Engineer: The target is a DUF1659 domain-containing protein from Evansella.

Target sequence: MGDLTSTRLSVVYIADYTTDGDPVFKVRQFRNILPQASNENLFNAAVAISSLQQHELHRVERNNSYELAE

Starting antibody Fv, numbered sequentially along each chain: VH: QVQLQQSGPGLVKPSQTLSLTCTVAGGSISRKYYNWSWIRQPAGKGLEWIGRISKNGITNYNPSLKSRVTISVDTSKNQFSLRLSSVTAEDTAVYYCARAYIISSTGSYYMDVWGKGTTVTVSS VL: AIRMTQSPSSLSASVGDRVTITCQASQDVWDDLNWYQQKPGKAPKLLIYVSDKLETGVPSRFSGSGFGTDFTFTISSLQPEDIATYYCQQSDGWPWTFGQGTKLEIK

Predicted complex (target, then binder):
């Protein structure tokens, strides 16, 4: 496993529904996340962020990027 | 091309209910990814969004008007309507209906088709 | 509600000039920012959506840019038919809100 170089937090909202009832998603991505931040802390932060806007929170994602070495 | 045809009275007395209708021509009010909005503009002033409705009856209203506003949709008539209760002279404006599209991949909205507007005067 | 502040409120320019109008949101709206043109006595017309995307049929002299809170609308070479009031509008949150408008005149 390579060296962890960055972490991003993606907050996925339901922006609306189509006429067929399918959800339409809106993704808000936050960069510059401390790589050592726990999943619990990231989730709590996402919930707090979601309370500042009116779309329904659907999912919270953590994305880690690693630099590979020989 | 889709066109929005507005109808409703141009003169309303204070304390009455303003009622406007917008008919979708050249397309269906039930098209996927579209919803339907009302906007107003007092003479010489800016635009104020009133609210929107989806084909399925999901609404959002401007909090400044929320207690007085009802937007409804009648899919069988290809129409959506605005009711604004207890009007005063402050409700005198040009009222527009508009179609809003939501981009499925980003959840972003924009209003791509507008009615020509209905001038509504609130006066005794 | 998210406040949208346009600058300038009015502006005069000559045919051929580069015109720049700015719009500032009171909070982050990402790229959920649209630009409309309203000619006297007419309904608004969509020009730019999602900050920088040109609506079909809109001349390429119109453009937009920005992300977050600060947005710019540009006419690269002003034409006589561009006399209008221009509005930005955020669609990130309810209620949708417009800037106060920028009235553009030809000198």
């Amino acid at each position: 496993m390579g060296d962890l170089t960055s972490t991003r937090l993606s907050v996925v909202y339901i922006a609306d529904y189509t006429t067929d009832g399918d959800p339409v998603f809106k993704v808000r991505q936050f960069r510059n996340i401390l790589p050592q931040a726990s999943n619990e802390n990231l989730f709590n932060a996402a919930v707090a962020i979601s309370s500042l806007q009116q779309h329904e929170l659907h999912r919270v994602e953590r994305n880690n990027s690693y630099e590979l070495a020989e | 091309q889709v066109q929005l045809q507005q109808s409703g009275p141009g003169l309303v007395k204070p304390s009455q209910t303003l009622s406007l209708t917008c008919t979708v021509a050249g397309g269906s009010i039930s098209r996927k990814y579209y919803n339907w909005s009302w906007i107003r503009q007092p003479a010489g002033k800016g635009l104020e969004w009133i609210g929107r409705i989806s084909k399925n009856g999901i609404t959002n209203y401007n909090p400044s008007l929320k207690s007085r506003v009802t937007i409804s949709v009648d899919t069988s008539k290809n129409q959506f309507s605005l009711r604004l209760s207890s009007v005063t002279a402050e409700d005198t404006a040009v009222y527009y209906c508009a179609r809003a599209y939501i981009i499925s991949s980003t959840g972003s909205y924009y209003m791509d088709v507008w009615g020509k507007g209905t001038t509504v005067t609130v006066s005794s | 509600a998210i406040r949208m502040t346009q600058s300038p409120s009015s502006l005069s320019a000559s045919v051929g000039d580069r015109v720049t109008i700015t719009c500032q949101a009171s909070q982050d709206v990402w790229d959920d920012l649209n630009w409309y043109q309203q000619k006297p006595g007419k309904a608004p017309k969509l020009l730019i959506y999602v900050s920088d995307k040109l609506e079909t049929g809109v001349p390429s002299r119109f453009s937009g840019s920005g992300f977050g809170t600060d947005f710019t609308f540009t006419i690269s070479s002003l034409q006589p038919e561009d006399i209008a009031t221009y509005y930005c509008q955020q669609s990130d949150g309810w209620p949708w809100t417009f800037g106060q408008g920028t009235k553009l005149e030809i000198k």

Analyst: All structures and binding effects here are inferred by computation rather than observed.

Engineer: What happens with methionine in place of heavy Tyr33?

Analyst: The edit is predicted to be harmful. In CDR-H1, the tyrosine rests against target Thr18 and Val24, whereas the mutant cannot be placed reliably on the target. A flexible methionine may fit that surface less well. The starting design remains the incumbent.

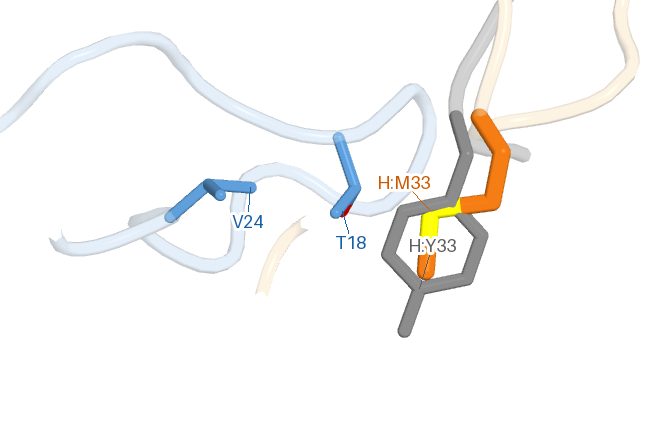
Methionine (orange) in place of heavy Tyr33 (gray), overlaid on the earlier pose, with target Thr18 and Val24 in blue. Here and below, any dashes link polar atoms that lie close in one sampled model; the text goes by what most predictions agree on, which may be fewer bonds.

Engineer: How about threonine in place of heavy Arg31, with phenylalanine in place of heavy Gly107?

Analyst: Computed binding goes down, and neither edit is kept. Heavy Arg31 grazes target Thr19, while Gly107 in CDR-H3 lightly touches target Ala15, Val24, Phe25 and Lys26. A bulky ring might crowd that spot, but the mutant's position is uncertain and either edit could be responsible.

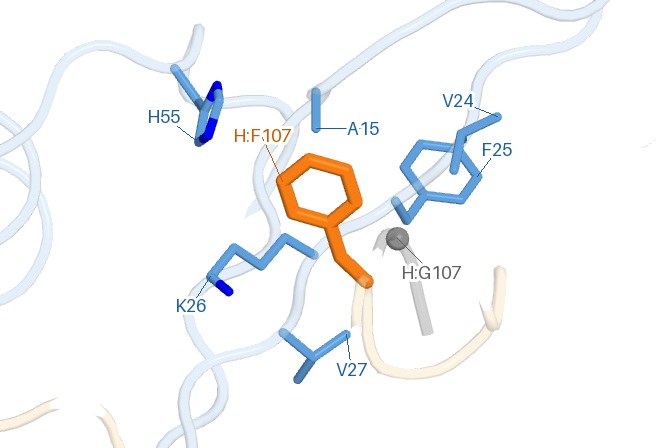
Phenylalanine in place of heavy Gly107, with target Ala15, Val24 through Val27, and His55.

Engineer: And leucine in place of heavy Ile102, glutamate in place of light Asp32 and aspartate in place of light Gly93?

Analyst: That is a predicted gain, and the mutant becomes the incumbent. Leucine preserves the CDR-H3 packing against target Val24. In CDR-L1, glutamate retains the salt bridge to target Lys26 but loses that to Arg28. Light Gly93 brushes target Gln54, whereas its replacement has no stable contact here.

The binder also shifts. Heavy Ser104 gains a backbone hydrogen bond with target Phe25, and heavy Lys32 and Asn56 settle against target Asp22 and Thr19, respectively. Heavy Ser30 and Lys55 release target Thr19, and heavy Arg52 loses its bridge to target Asp16. No edit can be credited alone.

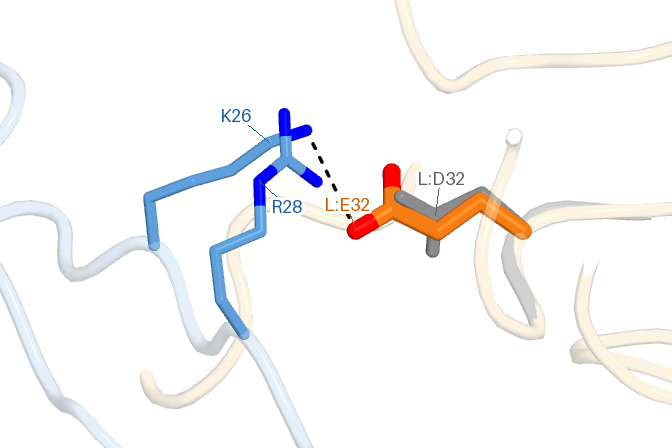
Glutamate in place of light Asp32 near target Lys26 and Arg28, with the old binder overlaid on the new pose.

Engineer: What does isoleucine in place of heavy Ser105 do alongside tyrosine in place of light Trp30?

Analyst: It brings a large predicted loss, so the incumbent stands. Heavy Ser105 only skims target Phe25 and Val27, but light Trp30 lies against target Arg28 and Gln29 and hydrogen-bonds to the latter's backbone. The mutant has no dependable pose. Tyrosine may cover that patch less well, though the isoleucine could also matter.

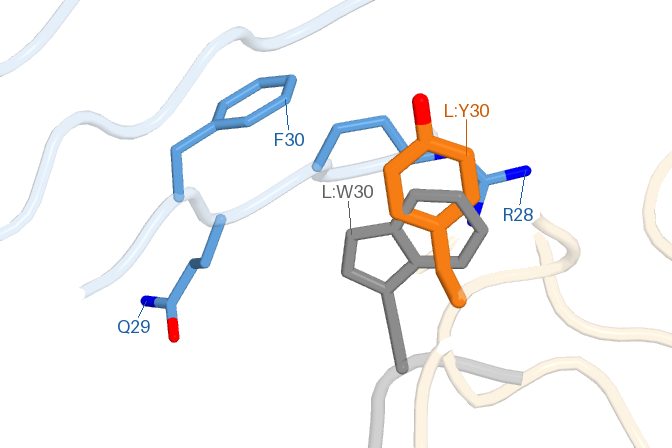
Tyrosine in place of light Trp30, with target Arg28, Gln29 and Phe30.

Engineer: What about alanine in place of both heavy Tyr33 and heavy Ser105?

Analyst: The pair is predicted to be harmless but no improvement, so it is not carried forward. Heavy position 33 gives up its packing on target Thr18, and heavy Ala105 grazes only target Phe25. As the binder shifts, heavy Asn35 and Arg52 engage target Asp16, heavy Lys55 replaces Asn56 against target Thr19, and heavy Lys32 leaves target Asp22. These exchanges may offset each other, making the tyrosine ring dispensable here.

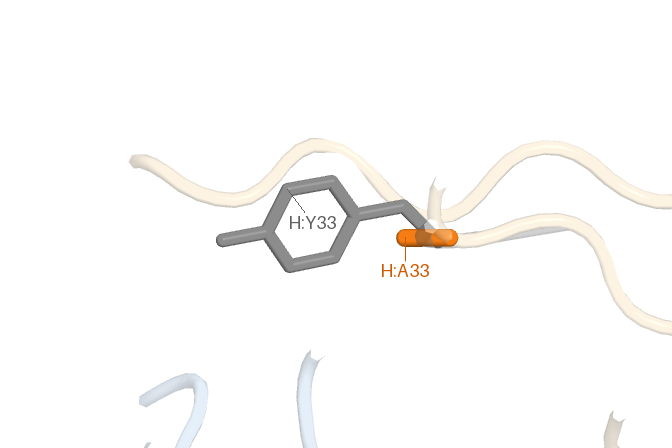
Alanine in place of heavy Tyr33, with the old binder overlaid on the new pose.

Engineer: And isoleucine in place of heavy Ser54?

Analyst: Computed binding goes up, giving a new incumbent. This CDR-H2 serine has no lasting target contact, whereas isoleucine packs against target Tyr17. A nonpolar side chain covering an aromatic surface plausibly explains the gain.

The pose moves too: heavy Ser30 and Lys32 gain backbone hydrogen bonds with target Thr19, and heavy Arg52 regains target Asp16. Heavy Lys32 and Asn56 lose their packing on target Asp22 and Thr19, and heavy Ser104 loses its bond to target Phe25.

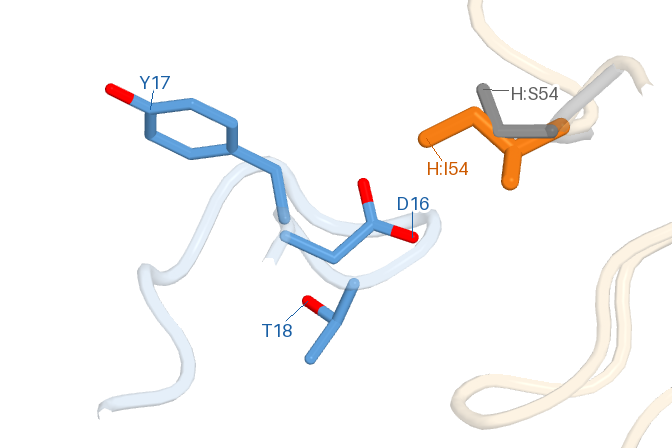
Isoleucine in place of heavy Ser54 near target Asp16, Tyr17 and Thr18, with the old binder overlaid on the new pose.

Engineer: How does threonine in place of heavy Ser30 fare with isoleucine in place of light Trp94?

Analyst: They are predicted to be very harmful and are dropped. Heavy Ser30 has a backbone hydrogen bond with target Thr19, and light Trp94 in CDR-L3 leans on target Gln54 and His55. No trustworthy arrangement emerges for the mutant. Losing the broad indole surface is a possible cause, but the edits are not separated.

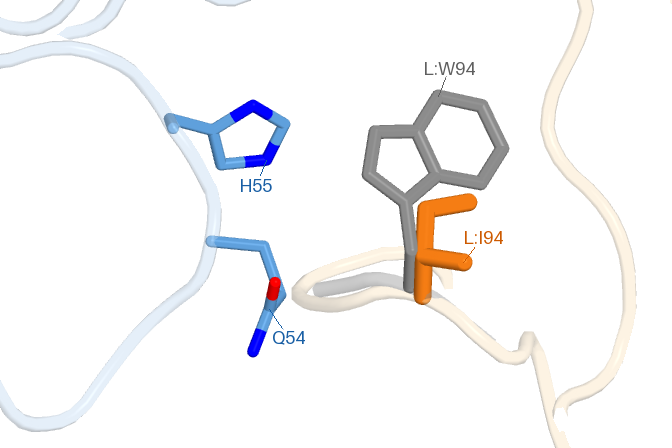
Isoleucine in place of light Trp94, overlaid on the earlier pose, with target Gln54 and His55.

Engineer: What about arginine in place of heavy Lys55?

Analyst: Computed binding falls sharply, so lysine stays. It packs against target Thr19 from CDR-H2, while the mutant's placement is unresolved. Since both residues are positive, shape may matter more than charge, but the contacts do not explain so large a loss.

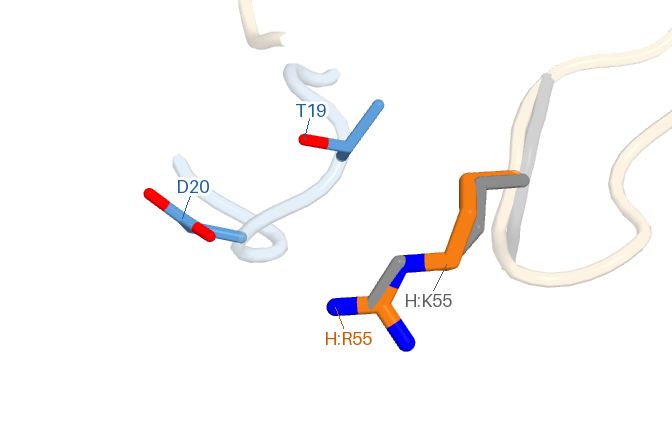
Arginine in place of heavy Lys55, overlaid on the earlier pose, with target Thr19 and Asp20.

Engineer: Suppose the heavy chain has alanine in place of Tyr33, lysine in place of Thr106 and glutamate in place of Tyr109?

Analyst: The result is a predicted loss, and the incumbent holds. Heavy Tyr109 in CDR-H3 packs against and hydrogen-bonds to target Asp16; glutamate instead puts a negative charge beside that acid. Alanine again gives up target Thr18, lysine grazes target Phe25 and Lys26 as threonine does, and light Ser91 gains a backbone hydrogen bond to target Lys26. Repulsion seems the likeliest cause, although it is not isolated.

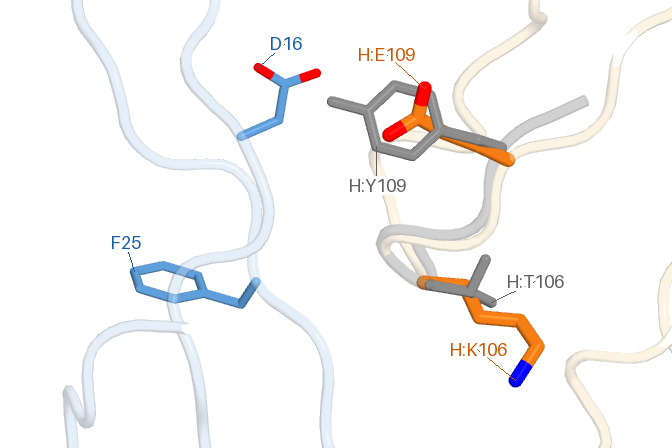
Glutamate in place of heavy Tyr109 and lysine in place of heavy Thr106, with target Asp16 and Phe25.

Engineer: And tyrosine in place of heavy Lys55, with glycine in place of light Ser91?

Analyst: This mutant is predicted to be strongly harmful and is set aside. Heavy Lys55 meets target Thr19 and light Ser91 just reaches target Lys26, but their replacements cannot be located with confidence. The result fits a preference for lysine at heavy 55, though glycine might also loosen CDR-L3.

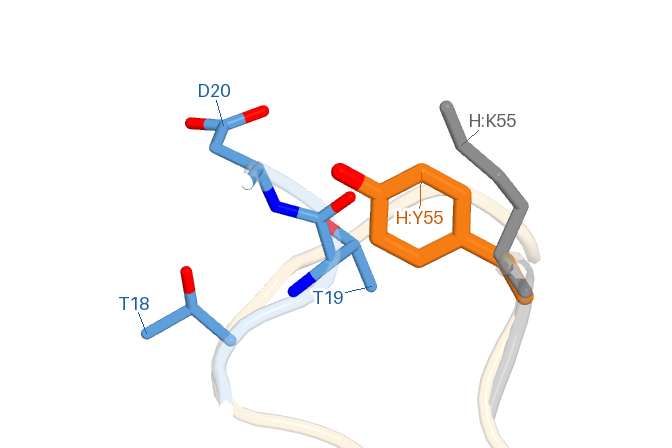
Tyrosine in place of heavy Lys55, overlaid on the earlier pose, with target Thr18, Thr19 and Asp20.

Engineer: What follows from leucine in place of heavy Ile58 and alanine in place of light Trp30?

Analyst: A large predicted loss, leaving the incumbent unchanged. Heavy Ile58 sits against target Tyr17, and light Trp30 covers target Arg28 and Phe30. The mutant's binding geometry is unclear. Alanine removes a ring suited to both arginine and phenylalanine, a plausible cost, although leucine's different branching may contribute.

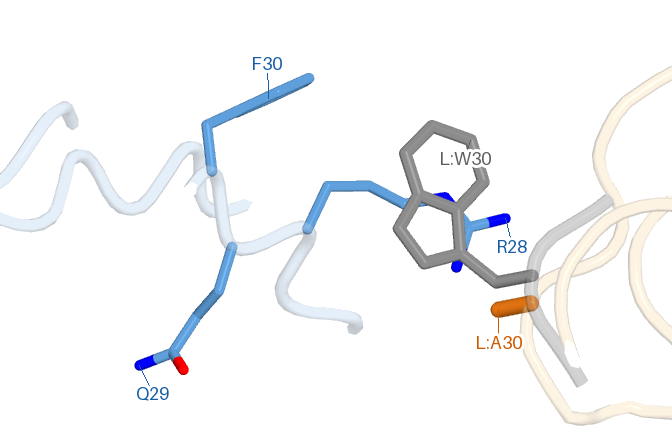
Alanine in place of light Trp30, with target Arg28, Gln29 and Phe30.

Engineer: How about aspartate in place of both heavy Tyr33 and heavy Ser104?

Analyst: Computed binding goes down steeply, and both edits are discarded. The tyrosine contacts target Thr18 and the serine skims target Val24, while the mutant yields no credible pose. Short, charged side chains may be costly to shield from water here, but that is conjecture.

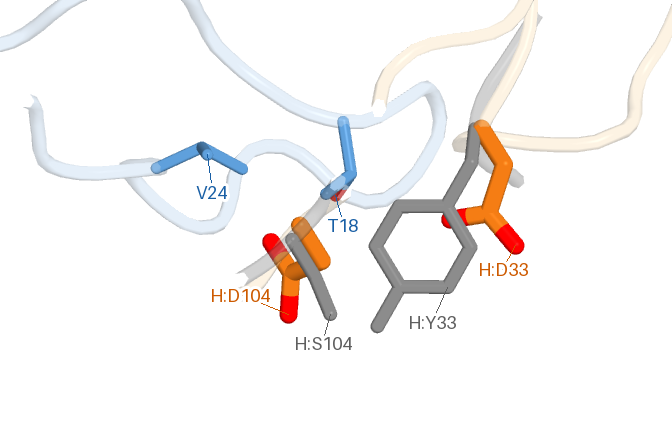
Aspartate in place of heavy Tyr33 and Ser104, overlaid on the earlier pose, with target Thr18 and Val24.

Engineer: And arginine in place of heavy Ser30, with histidine in place of heavy Tyr109?

Analyst: The pair is predicted to be very helpful, and this mutant becomes the incumbent. Arginine keeps the backbone hydrogen bond to target Thr19. Histidine, like tyrosine, offers a ring and a hydrogen-bond donor, and it keeps both packing and bonding with target Asp16. Elsewhere, light Asp92 gains a salt bridge to target Lys26. Arginine's charge may suit the acidic target loop, but such similar contacts hardly explain the size of the gain or which edit supplies it.

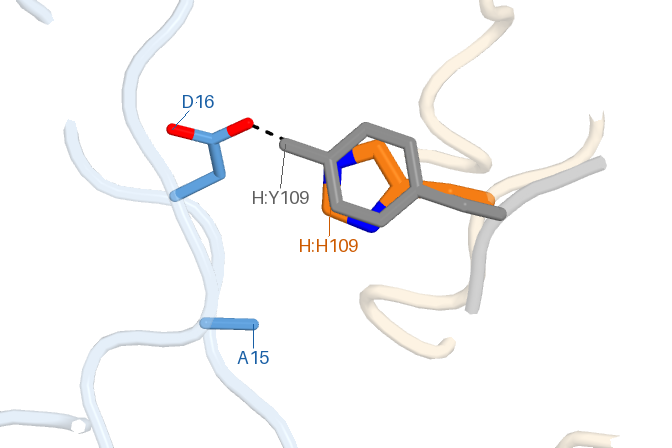
Histidine in place of heavy Tyr109, with target Ala15 and Asp16.

Engineer: What about tyrosine in place of heavy Asn56, threonine in place of heavy Ser104 and phenylalanine in place of light Asp93?

Analyst: The predicted loss is large, so none is retained. In the incumbent, light Asp93 now packs against target Gln53 and Gln54 and hydrogen-bonds to the latter's backbone. Phenylalanine keeps the packing but loses that bond. Heavy position 56 still lacks a steady partner, and threonine adds a faint touch of target Phe25 to that of Val24.

Light Asp92 also loses its backbone bond to target Lys26, and light Trp94 trades packing on target His55 for a backbone bond to Gln54. Disturbance of CDR-L3 is therefore a reasonable suspect.

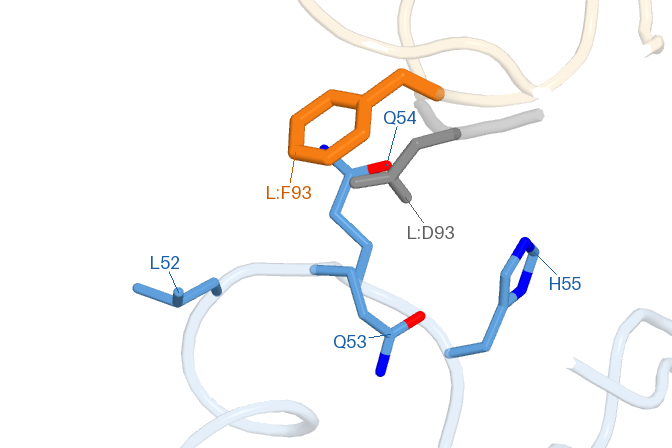
Phenylalanine in place of light Asp93, with target Leu52, Gln53, Gln54 and His55.

Engineer: How do glutamate in place of heavy Ser104 and tryptophan in place of light Asp31 fare?

Analyst: They give a predicted gain and join the incumbent. Glutamate grazes target Val24 just as serine does. Light Asp31 has no stable partner, while tryptophan lightly reaches target Val27 and Arg28. Salt bridges from heavy Lys32 to target Asp22 and from light Glu32 to target Lys26 disappear, so the contacts leave this gain largely unexplained.

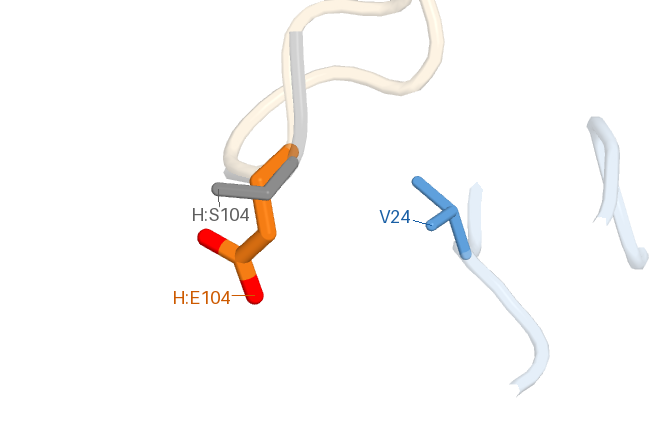
Glutamate in place of heavy Ser104, with target Val24.

Engineer: And lysine in place of heavy Arg30, with phenylalanine in place of heavy Tyr33?

Analyst: Computed binding is essentially unchanged, and the incumbent stays. Lysine preserves the backbone bond to target Thr19, phenylalanine preserves the packing on target Thr18, and heavy Ile58 picks up target Tyr17. The tyrosine hydroxyl appears unnecessary.

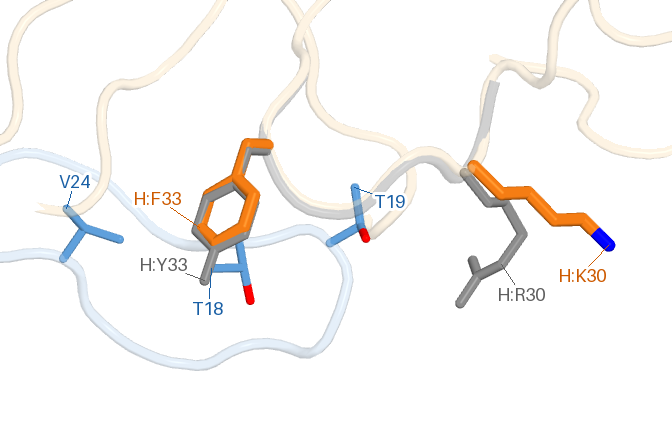
Phenylalanine in place of heavy Tyr33 and lysine in place of heavy Arg30, with target Thr18, Thr19 and Val24.

Engineer: Which design is best overall?

Analyst: The incumbent, with heavy Arg30, Ile54, Leu102, Glu104 and His109, and light Trp31, Glu32 and Asp93. It shows a large predicted gain over the start, and its interface is modelled with confidence.

Its sequence: VH: QVQLQQSGPGLVKPSQTLSLTCTVAGGSIRRKYYNWSWIRQPAGKGLEWIGRIIKNGITNYNPSLKSRVTISVDTSKNQFSLRLSSVTAEDTAVYYCARAYLIESTGSHYMDVWGKGTTVTVSS VL: AIRMTQSPSSLSASVGDRVTITCQASQDVWWELNWYQQKPGKAPKLLIYVSDKLETGVPSRFSGSGFGTDFTFTISSLQPEDIATYYCQQSDDWPWTFGQGTKLEIK

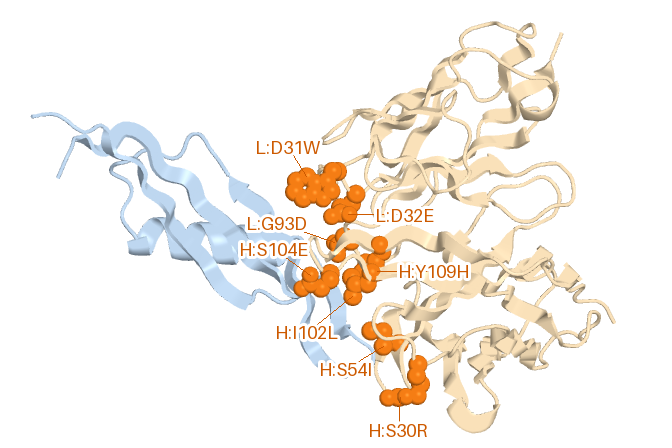
The final complex, with the target pale blue, the binder pale orange and side chains that differ from the start as orange spheres.

Engineer: What does this target want from a binder?

Analyst: The predictions favor hydrogen-bond donors and positive charge around target Asp16, supplied by heavy Asn35, Arg52 and His109. They favor aliphatic side chains at heavy 54, against target Tyr17, and heavy 102, against target Val24; only the isoleucine at 54 shows a gain in isolation. Heavy Arg30 and Lys32 hold target Thr19 through backbone bonds, while tyrosine or phenylalanine at heavy 33 covers target Thr18.

On the light chain, they favor acidic Glu32 and Asp92 facing the basic patch of target Lys26 and Arg28, and a hydrogen-bond acceptor at 93 for the backbone of target Gln54. Broad rings suit light 30, over target Arg28 and Phe30, and light 94, over target Gln54 and His55.

They disfavor arginine at heavy 55 and methionine at heavy 33. With less certainty, because those edits come in combinations, they also argue against an acid at heavy 33 or 109, a bulky ring at heavy 55, heavy 107 or light 93, and replacing light Trp30 or Trp94.